The starting design is a 70-residue helical minibinder, and it has no confidently predicted pose on its target, an actinomycete (S)-ureidoglycine aminohydrolase cupin domain-containing protein. Every structure and binding outcome here comes from computation rather than experiment.

Target: MTDHLLAPNAVLQGADVALADNPLAPEDVVAGSPRSGIVSLAAVGDTEVGVWELGVGVVQDTEVDEAFVVLSGEATVDFADGTPSLELRAGSIGRLAAGARTTWTVRETLRKVYVA

Starting design: QLYLKYFNEEAFEYYKKQFLKIAFSEEQAAILAEQIMLIEEEEGAGEAIKLFTKIMKNGLKDPDALEMLQ

Modelled complex:
């Protein structure tokens, strides 16, 4: 039995969701001292719907297959393989391929809803 | 001249690479990257990233970039 923050036939305000700490490995922090938070809201079929946040800084990551919607913030996502960068702001809808090596330059704390 | 307490080679190379993308020379990009890191050490990451973002937006004409390259 699993209780999720987002019950069927209910709604949350993504901006107001409390997040659990999402510790960043020190080797992944390129610049600044950003904090990251994450919470799972619901399982929908085989996917997880959650909220993720990353503070001001520069952070490297290896991505999973996901789609997302940015709720707030501003960041650039650069790809190691030369794929054109993403410029993210509130309302941006994006997709990340599993295994992509990314660098996130967060200028304003970025909060997103993800489906993965 | 500011003394860097902790040199982060990864951050330096990242900033330098970004500046090279917008037509700064190798020497200019290195100078600017070092200055961003000095700002981070003295004023914090928020101020450093604000300055970095402004220079990336304004390019070669950015008044702070021009001053730093003198």
């Amino acid at each position: 039995m699993t209780d999720h923050l987002l019950a069927p036939n209910a709604v949350l305000q993504g901006a107001d969701v409390a997040l659990a700490d999402n510790p960043l490995a020190p080797e992944d922090v390129v610049a600044g001292s950003p904090r990251s938070g994450i919470v799972s809201l619901a399982a929908v079929g085989d996917t997880e719907v959650g909220v993720w946040e990353l503070g001001v800084g520069v952070v490297q990551d290896t991505e999973v297959d996901e789609a997302f919607v940015v709720l707030s913030g501003e960041a650039t996502v650069d790809f190691a393989d030369g794929t054109p960068s993403l410029e993210l702001r509130a309302g941006s809808i994006g997709r990340l391929a599993a295994g992509a090596r990314t660098t996130w330059t967060v200028r304003e704390t970025l909060r997103k809803v993800y489906v993965a | 001249q500011l003394y860097l307490k902790y040199f982060n080679e990864e951050a330096f190379e990242y900033y330098k690479k970004q500046f090279l993308k917008i037509a700064f020379s190798e020497e200019q990009a290195a100078i600017l990257a070092e200055q961003i890191m000095l700002i981070e050490e003295e004023e914090g990451a928020g101020e450093a990233i604000k300055l970095f973002t402004k220079i990336m937006k304004n390019g070669l004409k950015d008044p702070d970039a021009l001053e730093m390259l003198q």

Each mutant is made from the working design, the best so far, and compared with it. Edits are always to the binder.

After Q18I, in helix 1, the binder shows a predicted loss in affinity. Neither glutamine nor isoleucine gives a reliable pose, so no contact explains the loss. The edit is dropped.

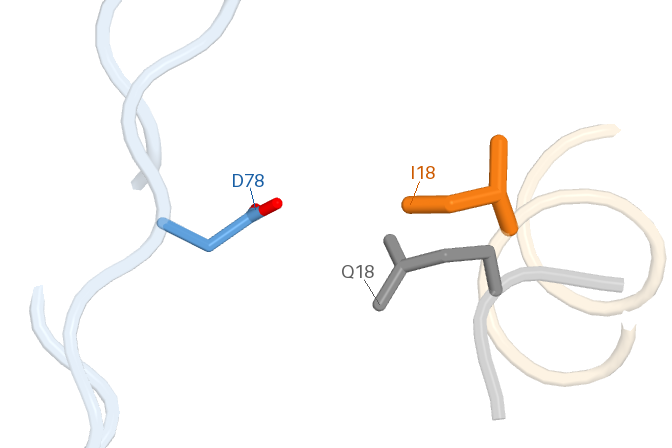
Q18I near Asp78, with the old side chain gray, the new one orange and target residues blue. The close-ups each come from a single predicted structure, whose polar contacts are dashed; the discussion ignores those that don't recur across predictions.

Once Y14H and K21W in helix 1 and A45V and I49A in helix 3 are introduced, the modelled interaction weakens. Placement stays uncertain, and the four effects cannot be separated. None is kept.

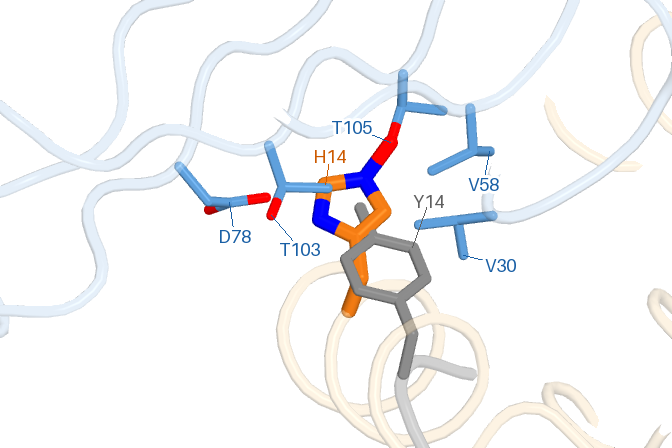
Y14H with the target's Val30, Val58, Asp78, Thr103 and Thr105.

Predicted affinity after A11L, Q18L, G46S and I49L is about unchanged. These edits add hydrocarbon to helix 1 and modestly reshape helix 3 without settling the pose. The starting sequence remains the working design.

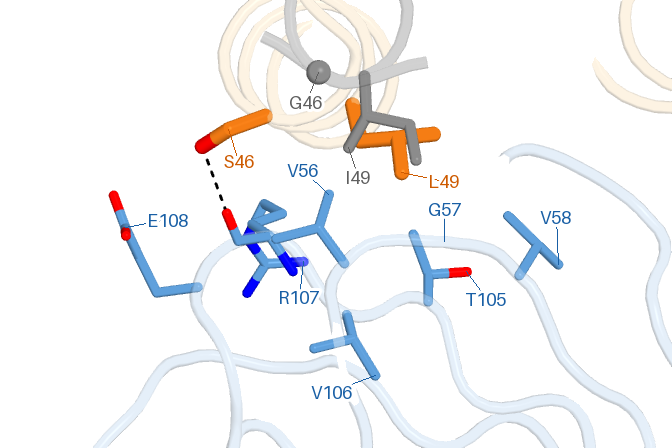
I49L and G46S with target residues including Val58, Thr105 and Arg107.

After A11W and Y14N, the binder is expected to lose affinity. Helix 1 gains one aromatic side chain and loses another, with still no dependable interface to interpret. Both edits are discarded.

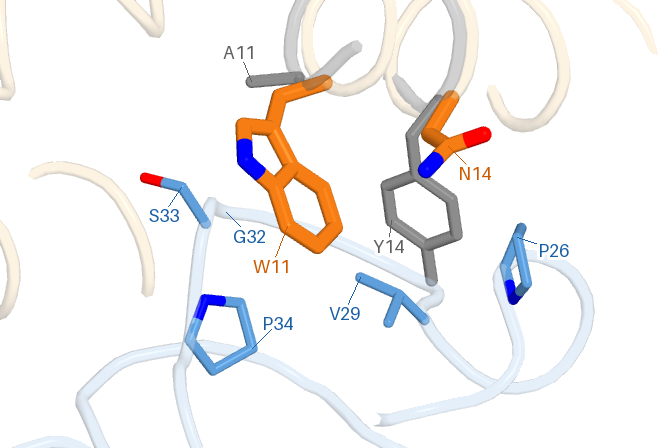
Y14N and A11W near the target's Pro26, Val29 and Gly32, with the old binder laid onto the new pose.

Once E10K is introduced, the modelled interaction strengthens greatly. A defined pose appears, with Lys10 of helix 1 hydrogen-bonding to the target backbone at Glu27 and Val29 and resting against Val30. Lysine's ammonium group can donate to backbone carbonyls, which glutamate cannot, and its charge probably suits the neighborhood of the target's acidic Glu27 and Asp28. This mutant becomes the working design.

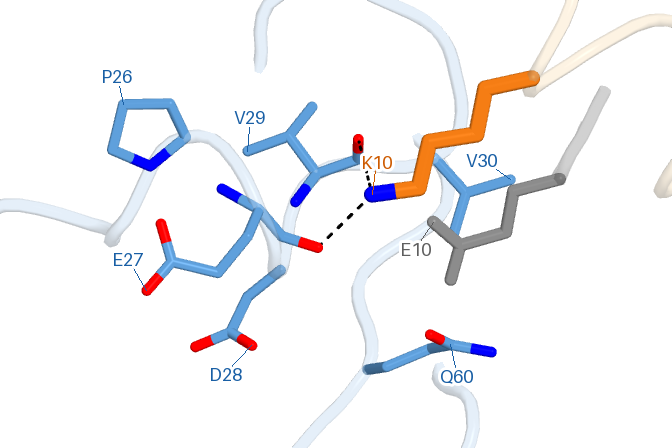
E10K with the target's Pro26 through Val30 and Gln60.

Predicted affinity after Y14Q is reduced. The binder's Tyr14 lies against the target's Val30, Val58 and Thr103, whereas glutamine bonds to the backbone of Val29 and Gly32 and touches Val30 and Ala31. The pose shifts, bringing new contacts for binder residues 18, 45 and 49 but costing Lys10 its hold. The ring seems to seat the binder in a way these polar bonds cannot, and tyrosine stays.

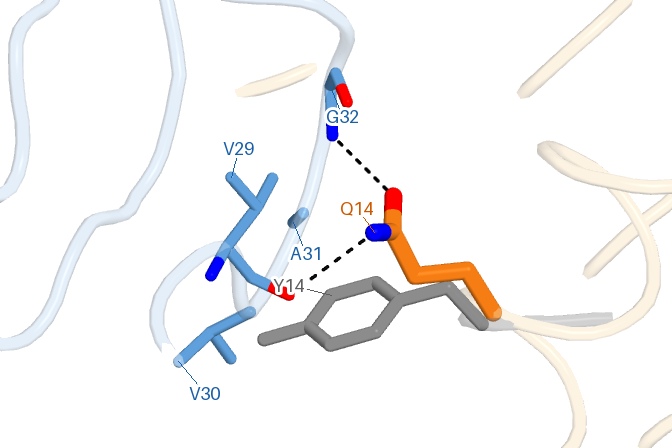
Y14Q with the target's Val29 through Gly32, the old binder laid onto the new pose.

After K10I, the binder shows a large predicted loss in affinity. Isoleucine still meets the target's Val30 but cannot form lysine's hydrogen bonds. In helix 3, Ile49 and Lys50 also lose contact with the target's Arg107, suggesting that position 10 steadies the wider interface. The edit is rejected.

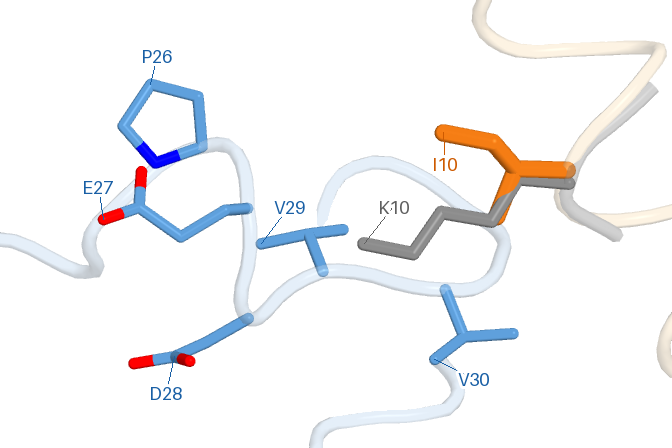
K10I with the target's Pro26 through Val30.

Once K10V is introduced, the computed interaction weakens sharply. The shorter valine loses the same backbone bonds and only grazes the target's Val30. Hydrophobic contact alone appears insufficient here, so lysine is retained.

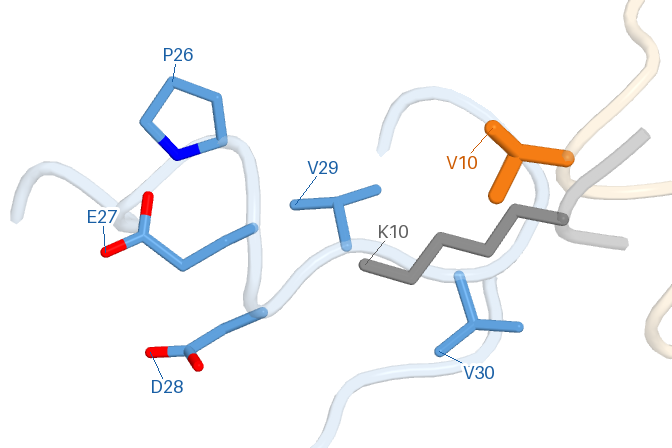
K10V with the target's Pro26 through Val30.

Predicted affinity after I49V and F52S, both in helix 3, is reduced. Ile49 spans the target's Gly57, Val58 and Arg107, while valine reaches only Arg107. Serine gives up the contact of Phe52 with the target's Thr105. The binder's Tyr14 gains a hydrogen bond to Thr105, but those from Lys10 to Val29 and Thr53 to Arg107 disappear. Thinner cover over the target's strands is a likely cause, though neither edit is isolated. Both are dropped.

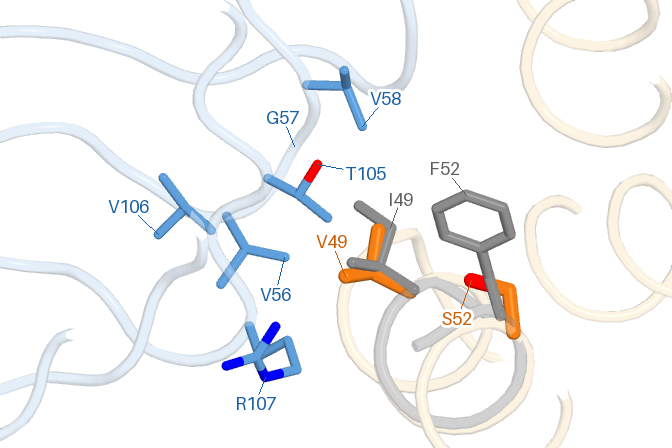
I49V and F52S with target residues including Gly57, Val58, Thr105 and Arg107.

After K10E and K50E, the binder is expected to lose much of its affinity. The pose becomes uncertain, leaving no dependable counterpart to Lys10's backbone bonds or Lys50's contact with the target's Arg107. Restoring the original glutamate at position 10 could be enough to explain this, so the effect of K50E is unknown. Neither is kept.

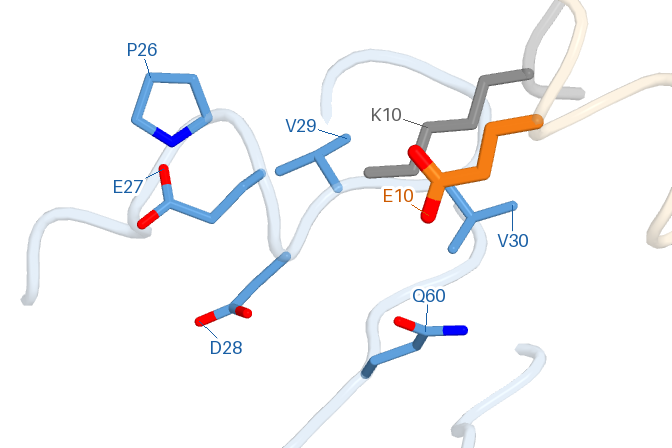
K10E with the target's Pro26 through Val30 and Gln60.

Once N8E and F52K are introduced, the modelled interaction weakens greatly. Beforehand, Asn8 in a binder loop brushes the target's Val30 and Phe52 covers Thr105; afterward, no reliable pose remains. An added acid near the target's acidic stretch could be responsible, as could exchanging a ring for a charge. The working design stands.

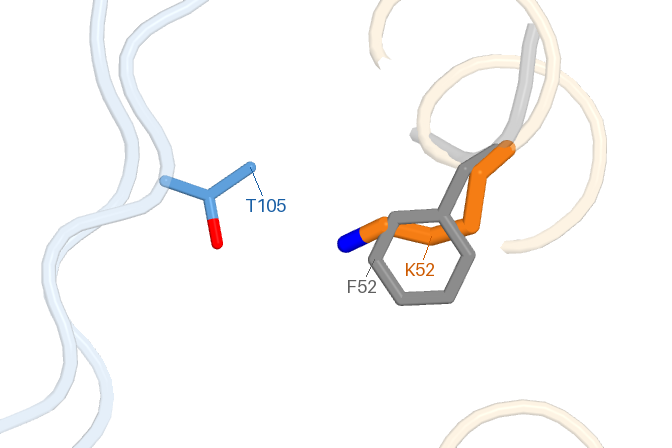
F52K with the target's Thr105.

Predicted affinity after A45I is improved. Alanine in helix 3 only skims the target's Gly32 and Val56, whereas isoleucine settles against Ala31 and Gly32, small loop residues that plausibly leave room for its bulk. Nearby contacts adjust: the binder's Ala11 moves from Ala31 to Val30, Tyr14 bonds to Asp78, Lys10 loses its bond to Val29, and Lys50 leaves Arg107. The edit is carried forward.

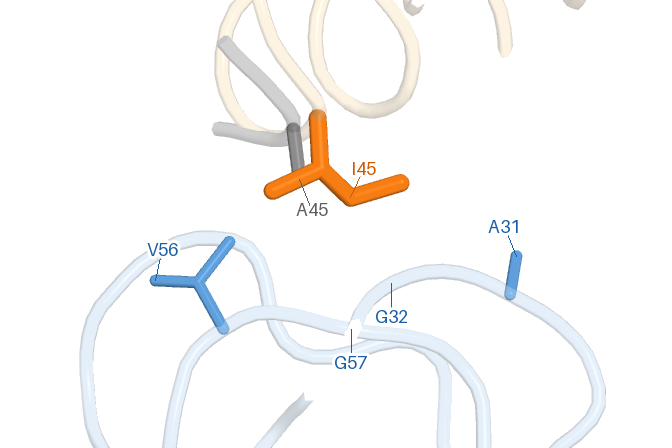
A45I with the target's Ala31, Gly32, Val56 and Gly57.

After Y14F, the binder shows a predicted gain in affinity. Phenylalanine keeps the ring against the target's Val30, Val58 and Thr103 while giving up the hydrogen bond to Asp78. That bond may not have repaid the cost of stripping water from the hydroxyl. As the glutamine mutant also suggests, this site seems to value nonpolar contact over hydrogen bonding. Phe14 joins the working design.

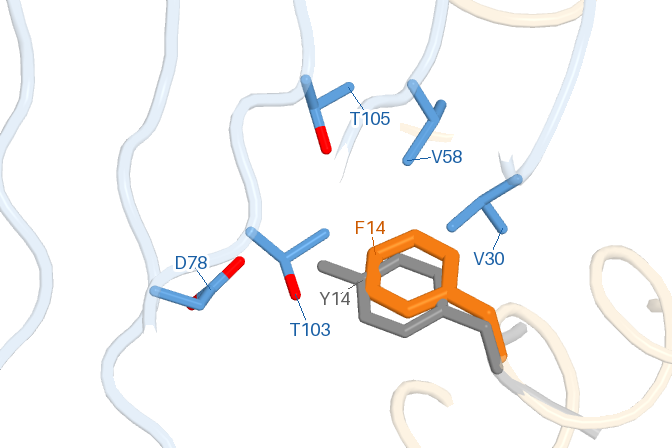
Y14F with the target's Val30, Val58, Asp78, Thr103 and Thr105.

Once E34L and M56R are introduced, the modelled interaction strengthens. Position 34, in helix 2, has no lasting target contact before or after. In helix 3, Met56 likewise has none, but arginine forms a salt bridge with the target's Asp78. The binder's Phe14 trades contact with Val30 for Asp78, and Ile49 reaches Thr105. The charge pair is a plausible contributor, though the edits are not tested separately. Both are kept.

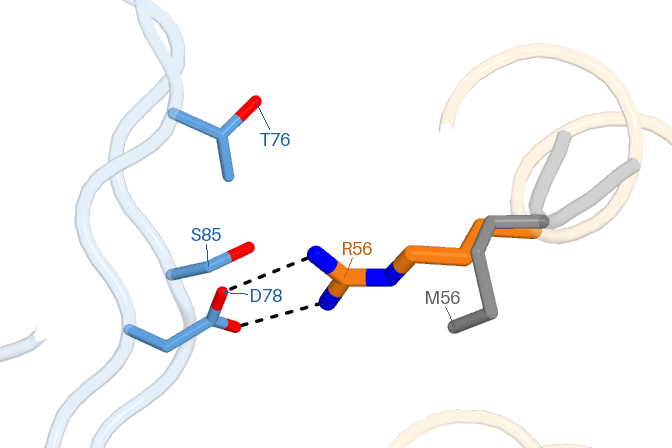
M56R with the target's Thr76, Asp78 and Ser85.

Predicted affinity after K10E, I31F, L34E and I45P is greatly reduced. Glutamate at position 10 loses the bond to the target's Glu27 backbone and makes only glancing contacts. Proline, which can also distort a helix, keeps Gly32 but loses Ala31, and the binder's Thr53 loses its bond to Arg107. Positions 31 and 34 stay clear of the target. The result fits the earlier losses on replacing Lys10, but cannot be assigned to one edit. All four are discarded.

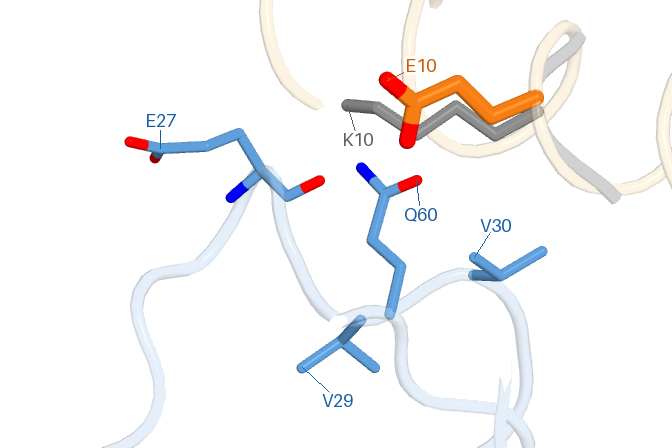
K10E with the target's Glu27, Val29, Val30 and Gln60.

After E9P, Q18I, I22A and T53S, the binder is expected to gain affinity. Positions 9 and 22 of helix 1 make no steady contact with the target. Ile18 lies against the target's Asp78, which glutamine only brushes, and Ser53 preserves threonine's hydrogen bond and contact with Arg107. The binder's Phe14 regains Val30. Closer packing may help, but credit stays with the group, and all four are kept. Q18I alone lowered predicted affinity in the starting design, so its effect may depend on context.

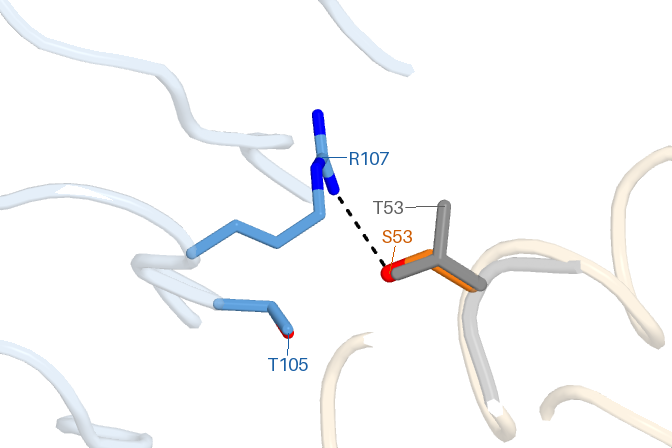
T53S with the target's Thr105 and Arg107.

This last mutant is the best design overall, with a confidently modelled interface and far stronger predicted binding than the start.

Final design: QLYLKYFNPKAFEFYKKIFLKAAFSEEQAAILALQIMLIEEEEGIGEAIKLFSKIRKNGLKDPDALEMLQ

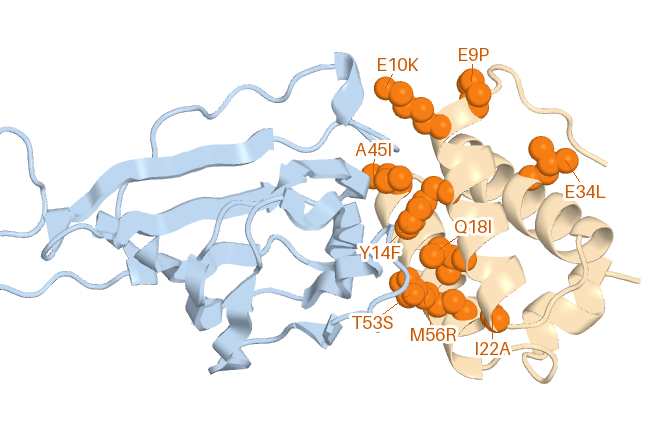
The final complex, with the target pale blue, the binder pale orange and side chains that differ from the start as orange spheres.

The predictions favor a binder that grips the target's Glu27 to Gly32 stretch and covers the neighboring strands with helices 1 and 3. The clearest preference is at binder position 10, for a long, positive hydrogen-bond donor such as lysine, which reaches the Glu27 backbone. Beside it, Asn8 bonds to the target's Val30 backbone and Ala11 rests on that valine. Position 14 favors a nonpolar ring over Val30, Val58 and Thr103, and position 45 a branched hydrophobe against Ala31 and Gly32.

With support only from combined edits, the predictions also favor isoleucine at 49 across Gly57, Val58, Thr105 and Arg107, phenylalanine at 52 on Thr105, a small hydroxyl side chain at 53 for Arg107, and isoleucine at 18 with arginine at 56 around Asp78. They disfavor acidic or branched aliphatic residues at 10 and glutamine at 14. Less certainly, they warn against an acid at 8, proline at 45, a smaller residue at 49, and loss of the ring at 52.